# A minibinder against a flavodoxin-like domain from Methanomassiliicoccales

The starting design is a 64-residue, four-helix minibinder that lays the end of its fourth helix and its C-terminal tail against a flavodoxin-like domain-containing protein from Methanomassiliicoccales. Nothing here rests on a binding measurement; structures and outcomes alike are computed.

Target sequence: MSDILVAYYSRAGENYFGGSKRYIKVGNTKRAAESIAASVGADIFEIRQKVPYSDVYDECIAQAKDDLRKKARPEIEGFPEKTGYRTMVLAYPNYWGTVPMAVLTFLEGFSTDGMRILPLCTNEGSGMGRSESDIKAACPDAEIGEGLEVPGSSVGTAGAEKRISDWLKAAGL

Starting binder: SLLDYVEELGMGPYRDPAEFAEEEGKYNPKVRELLEEALRRLETADPEEKRRIIEEFAGRVTVN

The two are predicted to dock like this:
Amino acid sequence: MSDILVAYYSRAGENYFGGSKRYIKVGNTKRAAESIAASVGADIFEIRQKVPYSDVYDECIAQAKDDLRKKARPEIEGFPEKTGYRTMVLAYPNYWGTVPMAVLTFLEGFSTDGMRILPLCTNEGSGMGRSESDIKAACPDAEIGEGLEVPGSSVGTAGAEKRISDWLKAAGL
Amino acid sequence: SLLDYVEELGMGPYRDPAEFAEEEGKYNPKVRELLEEALRRLETADPEEKRRIIEEFAGRVTVN
């Protein structure tokens, strides 16, 4: 019954976490997305690639770069059944300076006309990159709200929780 | 070298750090800042630390 959707892309497995490669059982973006959805009472949706990238970091980055270079739209497993959300919190890691290409598959196939989209990018110091402009290009009739970057390794800390909470409040949530 | 390492990851080939920053900065403008920091750290690093600096930089400009 919520007007708010939290849509997220996340990857477990071998990742950079606090400056080194580590195997993580739950992706940082997923943890952030679940926390946000609980705090604002949103519906939640995971953007899942039908063919996931490799669990091995070096293979994943090559696969993701190739998709970016080709402007691929990797097939995803589906879309939310409900429509008519007013606000989407869109959470994603930084992939080569932008959103993962499957996020564009999602945005191009999900009606976002008239929505406000609030980007949250998890990253280990790379920032938002071109992700906000790529989201706007995929959703020309949506309003792109103020984005937030969060270090993925900090998700769950009191500091990160406060930054996210302040950001949501500033957006009226 | 840093440029040789990142070329194996699909970045380049580039002739020098300035070209790297210009081209990869089209995707993420923070690349220049990260590269400059990495290059400063490399100036005084021993071989083992150089490898760590390069690997950290590569992770921050690829998928994180």

The binder's Thr62, Val63 and Asn64 hydrogen-bond through their backbones to the target's Trp96, Tyr57 and Asn94, respectively. Leu9 and Met11 of the binder rest on the target's Ile61 and Trp96, while its Asn28 and Lys30 meet the loop around the target's Ser126.

Each mutant is compared with the parent sequence, meaning the best design so far. Changed residues always belong to the binder, and the residues they contact to the target.

## The fourth helix and the Ser126 loop

The first mutant has asparagine in place of Pro29, in the third helix, and leucine in place of Glu56, in the fourth. Pro29 grazes Gly129, and Glu56 brushes Tyr16 and Gly19. With both changes, the binder is predicted to bind less well. It has no reliable placement on the target, and such light original contacts do little to explain why.

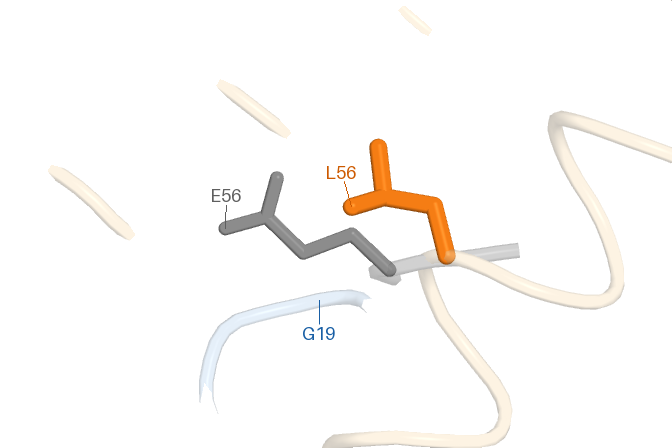
Leucine in place of Glu56 near the target's Gly19, with the old side chain gray, the new one orange and target residues blue, as in all the close-ups. Each close-up shows one of several predicted models, with close polar atoms joined by dashes; a bond that most other predictions lack is treated as absent in the text.

Next comes phenylalanine in place of Val61, a fourth-helix residue just within reach of Trp96. This mutant is expected to lose affinity. Its docking is uncertain; perhaps the ring is too bulky beside the backbone bond that neighboring Thr62 makes.

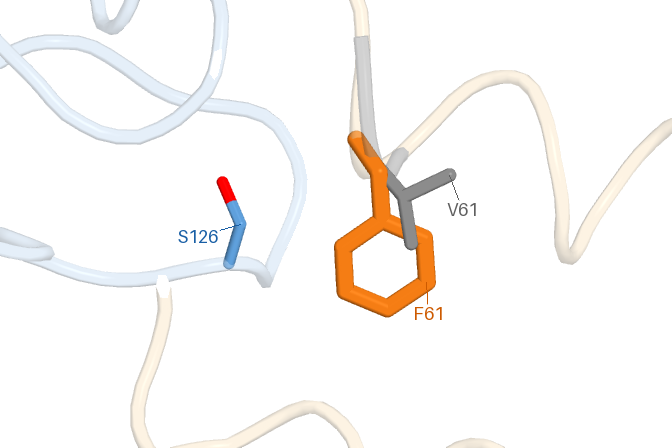
Phenylalanine in place of Val61, with the target's Ser126.

Arginine in place of Asn28 is paired with histidine in place of Arg60. From its loop, Asn28 lies against Gly97 and Gly129 and hydrogen-bonds to the Ser126 backbone, while Arg60 bonds to the Glu124 backbone. Taken together, the changes appear to disfavor binding in the model. No clear pose emerges, and either could cost a hydrogen bond to the target's main chain.

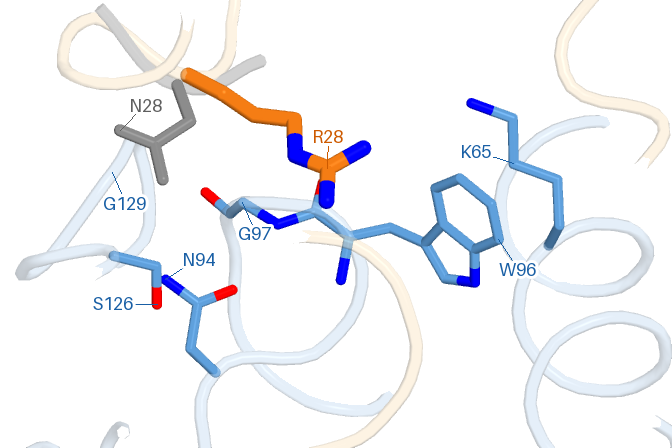
Arginine in place of Asn28, overlaid on the earlier pose, near the target's Gly97, Ser126 and Gly129.

Another mutant has threonine in place of Tyr27 and proline in place of Thr62. Tyr27, in the second helix, leans on Leu68 and shares a backbone bond with Arg130. Thr62 hydrogen-bonds to Tyr57 and Trp96 and sits against Ile61 and Trp96. Of the two sequences, the better predicted binder is the parent. The mutant cannot be placed with confidence. Proline lacks an amide hydrogen and restricts the backbone, which may disturb the pairing with Trp96, though the lost tyrosine could matter too.

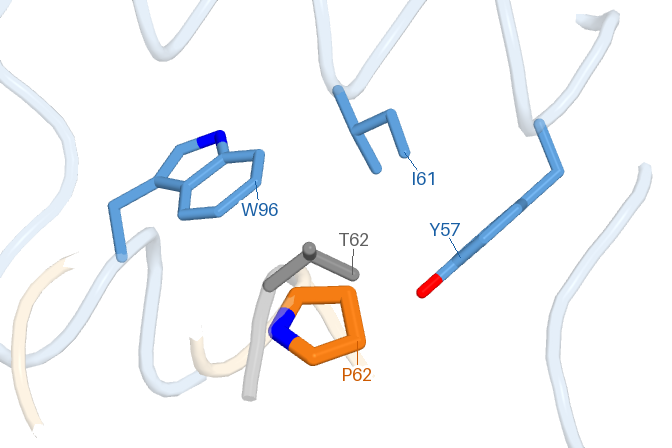
Proline in place of Thr62, with the target's Tyr57, Ile61 and Trp96.

Histidine in place of Lys30, which rests on Ser126 from the third helix, comes with isoleucine in place of Arg60, the partner of Glu124. Carrying both, the binder forms a weaker predicted interaction than the parent. The pose is unresolved. Isoleucine's side chain cannot hydrogen-bond, and removing two positive charges near an acidic residue may also hurt.

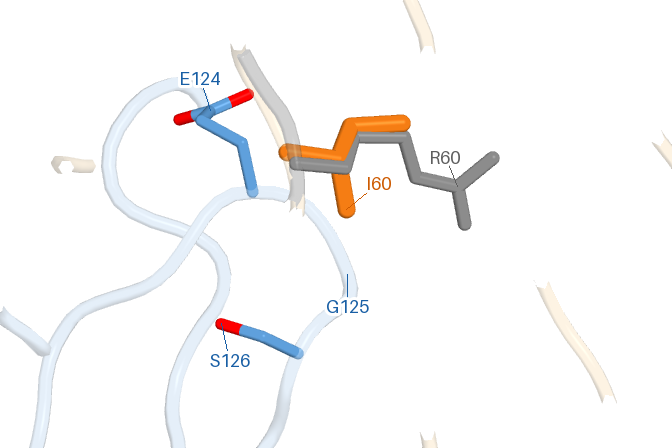
Isoleucine in place of Arg60, with the target's Glu124, Gly125 and Ser126.

## The edges near Lys65, Tyr16 and Ile61

Valine in place of Glu24 alters a second-helix residue that forms a salt bridge with Lys65, and glutamine in place of Glu56 alters the light contact with Tyr16 and Gly19. The computed outcome is a destabilized complex, with no dependable geometry. Valine cannot keep the salt bridge, but either lost charge could be responsible.

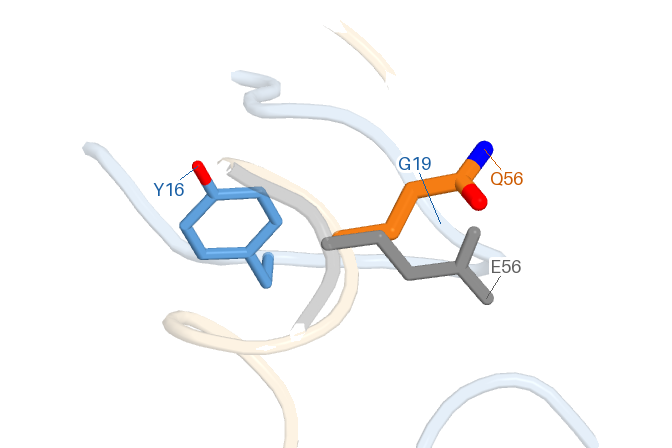
Glutamine in place of Glu56, with the target's Tyr16 and Gly19.

The next mutant combines leucine in place of Val6, serine in place of Gly25, proline in place of Glu56 and serine in place of Thr62. The first two positions make no lasting contact; Glu56 skims Tyr16 and Gly19, and Thr62 engages Tyr57, Ile61 and Trp96. With these changes, the binder plausibly binds worse, going by the prediction. Its position is uncertain. Proline may distort the fourth helix, and serine lacks threonine's methyl group for packing.

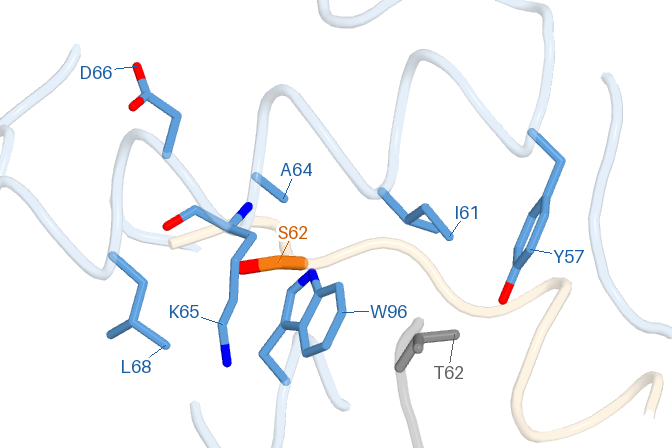
Serine in place of Thr62, overlaid on the earlier pose, near the target's Tyr57, Ile61 and Trp96.

Threonine in place of Glu56, beside Tyr16 and Gly19, is tried alone. The mutant is predicted to lose affinity, and it finds no convincing pose. This suggests that position 56 matters more than its slight contacts imply, perhaps through its charge.

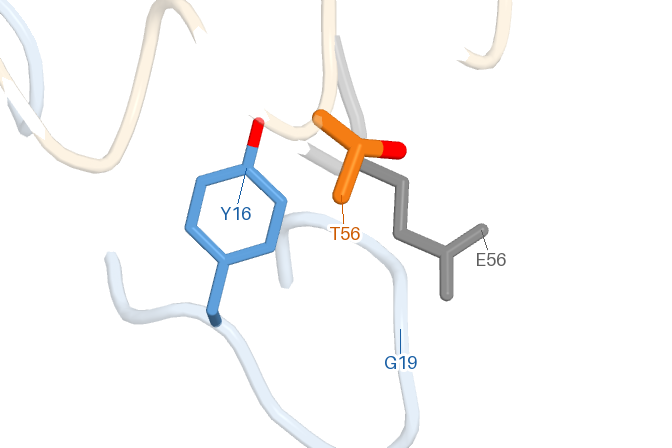
Threonine in place of Glu56, overlaid on the earlier pose, with the target's Tyr16 and Gly19.

Tyrosine in place of Leu9 comes with arginine in place of Lys26, glutamine in place of Leu34 and leucine in place of Glu55. Leu9 packs against Ile61 from the first helix, Lys26 grazes Arg130, Leu34 grazes Gly125 and Ser126, and the Glu55 backbone bonds to Tyr16. As a set, the changes appear to disfavor modelled binding. With no trustworthy structure, I cannot separate crowding at Ile61 from the loss of a nonpolar residue at position 34.

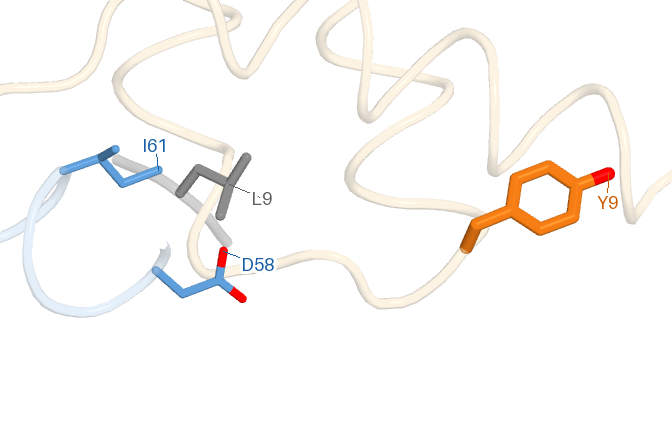
Tyrosine in place of Leu9, overlaid on the earlier pose, with the target's Asp58 and Ile61.

Tyrosine in place of Leu9 returns with serine in place of Lys30, glutamine in place of Gly59 and aspartate in place of Arg60. The old residues meet Ile61, Ser126, the edges of Tyr16 and Tyr57, and Glu124, respectively. Between parent and mutant, the prediction favors the parent. The mutant's docking is unsettled; aspartate near Glu124 could be repulsive, although it is only one suspect.

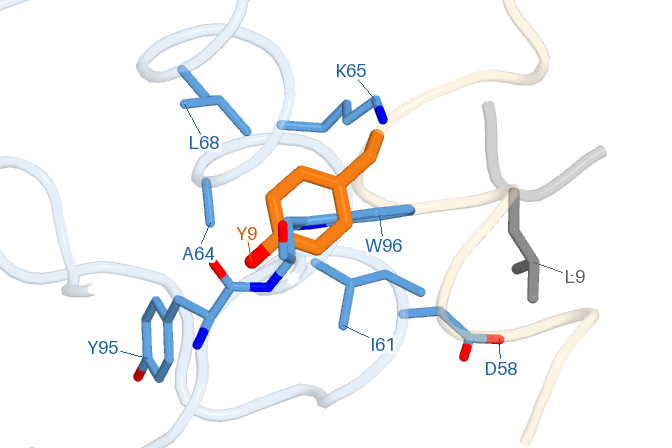
Tyrosine in place of Leu9, overlaid on the earlier pose, near the target's Ile61, Tyr95 and Trp96.

Methionine in place of Glu56 offers a flexible, neutral side chain where glutamate brushes Tyr16 and Gly19. Carrying it, the binder makes a weaker computed interaction than the parent. Again no pose is secure, and the missing carboxylate is a feature shared with the other replacements here so far.

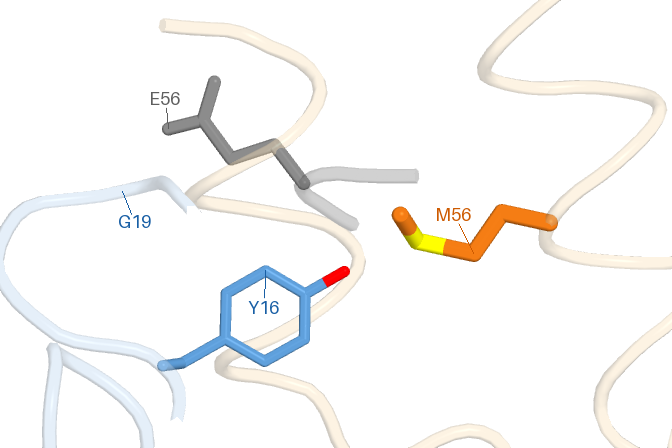
Methionine in place of Glu56, with the target's Tyr16 and Gly19.

## The second and fourth helices and the tail

Alanine in place of Gly25, in the second helix, is paired with leucine in place of Phe57, in the fourth. Neither old residue is in steady contact with the target. The outcome is a large predicted stabilization of the complex, and this mutant becomes the parent sequence.

The new residues make no lasting contact either, but the binder shifts. Its Pro17 and Phe20 now pack against the target's Trp96, and its Glu24 forms a salt bridge with Arg130. The binder's Leu9 leaves Ile61, Met11 leaves Trp96, and Asn28 leaves Gly129. Alanine favors a helix more than glycine does, and leucine may repack the core, so I infer an indirect effect that cannot be assigned to either change.

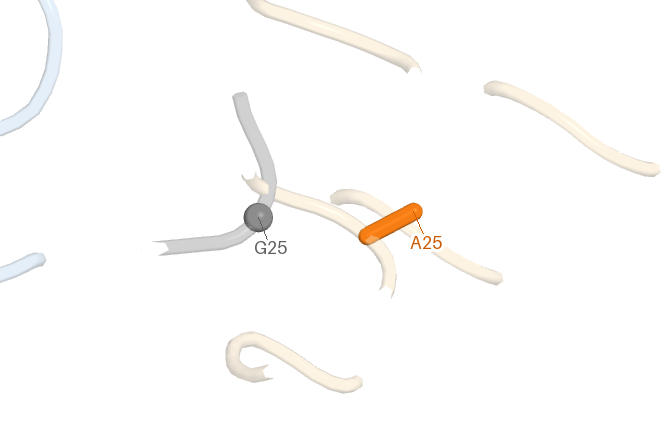
Alanine in place of Gly25, with the old binder overlaid on the new pose and no target residue near enough to draw.

On this parent, histidine in place of Leu34 joins methionine in place of Glu55 and asparagine in place of both Val61 and Val63. Leu34 skims Gly125 and Ser126, Glu55 skims Tyr16, and Val61 skims Trp96, Gly97 and Ser126. Val63 nestles against Tyr57, Ile61 and Tyr95, its backbone bonded to Tyr57. With these changes, the binder is expected to bind far worse. It has no credible placement. A polar amide in Val63's hydrophobic site is a likely cost, though it is not tested alone.

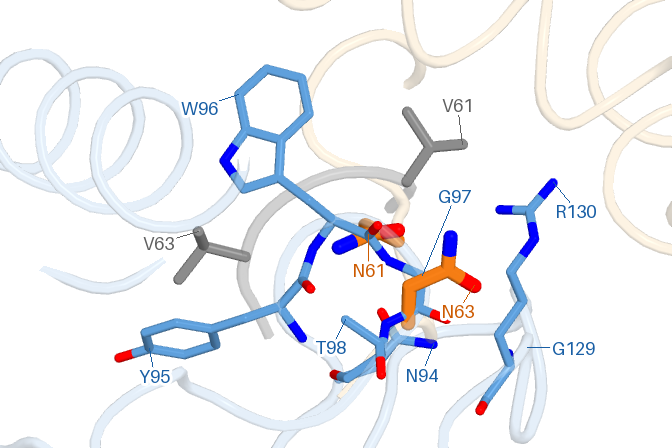
Asparagine in place of Val63 and Val61, overlaid on the earlier pose, near the target's Tyr95, Trp96 and Gly97.

Isoleucine in place of Glu56, which now grazes only Tyr16, comes with tyrosine in place of Asn64, which pairs its backbone with Asn94 and lies against Glu124. This mutant is predicted to lose a great deal of affinity. Its pose is undetermined; the ring may not fit at the terminus, and position 56 again loses its charge.

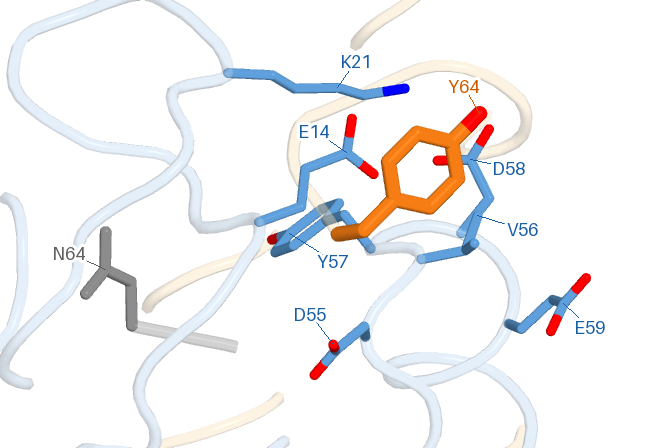
Tyrosine in place of Asn64, overlaid on the earlier pose, near the target's Lys21, Tyr57 and Asp58.

## The surfaces around Tyr16 and Trp96

Aspartate in place of Glu56 shortens the side chain that grazes Tyr16. Taken on its own, the change appears to favor predicted binding, and it is carried forward. Asp56 both hydrogen-bonds to Tyr16 and packs against it. The shorter arm probably holds the carboxylate at a better distance while keeping the charge that every other replacement here removes.

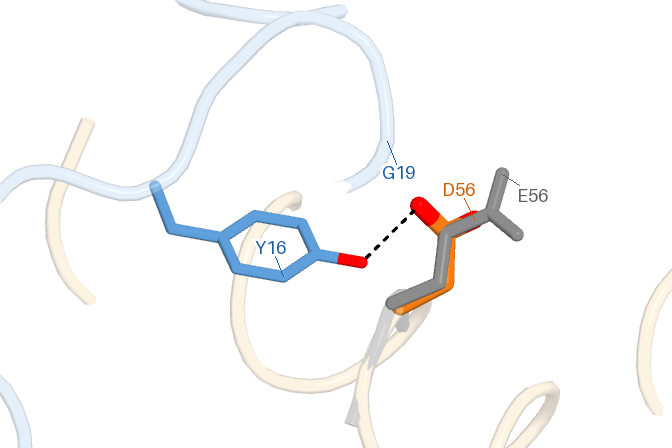
Aspartate in place of Glu56, with the target's Tyr16 and Gly19.

Glutamate in place of the binder's Asp16 is combined with arginine in place of Tyr27, glutamate in place of Pro47 and tyrosine in place of Gly59. Asp16, in the second helix, just reaches Trp96, and Gly59 lightly meets Tyr16 and Tyr57. Tyr27 and Pro47 have no steady partner in this parent. Of the two sequences, the better predicted binder is the mutant, and all its changes are kept.

The binder's Glu16 lies against Lys65 and Trp96 and forms a salt bridge with Arg69. Tyr59 fits among Tyr16, Lys21, Tyr57, Asp58 and Ile61, hydrogen-bonding to Lys21 and Asp58 and, through its backbone, to Tyr57. The binder's Arg60 gains packing against Glu124, while its Thr62 loses the bond to Tyr57. Glu47 makes no steady contact, and Arg27 sits near the like-charged Arg130. Glutamate's reach and tyrosine's broad ring plausibly outweigh the costs, but no change is isolated.

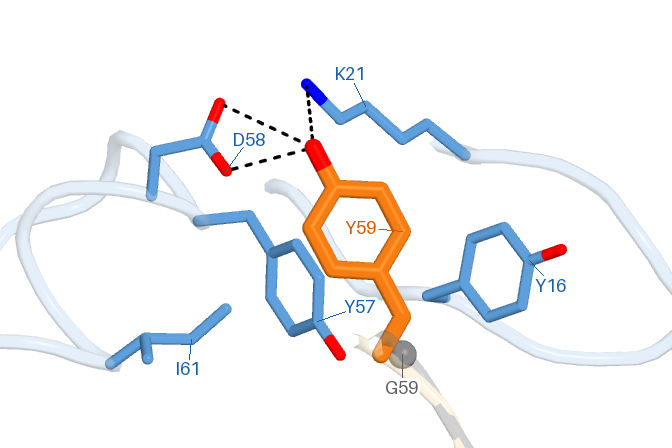
Tyrosine in place of Gly59, with the target's Tyr16, Lys21, Tyr57, Asp58 and Ile61.

## What the target wants

That mutant is the best design overall, with a confidently modelled interface and far better predicted binding than the start.

Final binder: SLLDYVEELGMGPYREPAEFAEEEAKRNPKVRELLEEALRRLETADEEEKRRIIEDLAYRVTVN

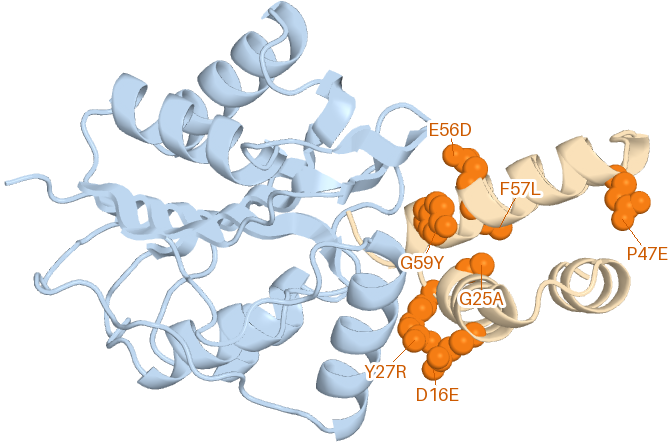
The whole final complex, with the target pale blue, the binder pale orange and side chains that differ from the start as orange spheres.

The predictions favor keeping the binder's Thr62, Val63 and Asn64, whose backbones bond to the target and whose valine covers the patch formed by the target's Tyr57, Ile61 and Tyr95. They favor a short acid at binder position 56 for the target's Tyr16, the clearest single-change gain. With less certainty, they favor a hydrogen-bonding aromatic at 59, a long acid at 16 for the target's Arg69, and nonpolar residues at 17 and 20 over its Trp96.

The target's Glu124 to Ser126 loop appears to suit hydrogen-bond donors at binder positions 28 and 60 and nonpolar packing from Val31 and Leu34, with the binder's Lys30 also reaching the target's Glu149. Away from the contacts, Ala25 and Leu57 are favored as a pair.

The predictions argue against neutral replacements at 56 and phenylalanine at 61. Proline at 62, a polar residue at 63, a large ring at 64 and loss of Arg60 also look risky, although each is seen only alongside other changes.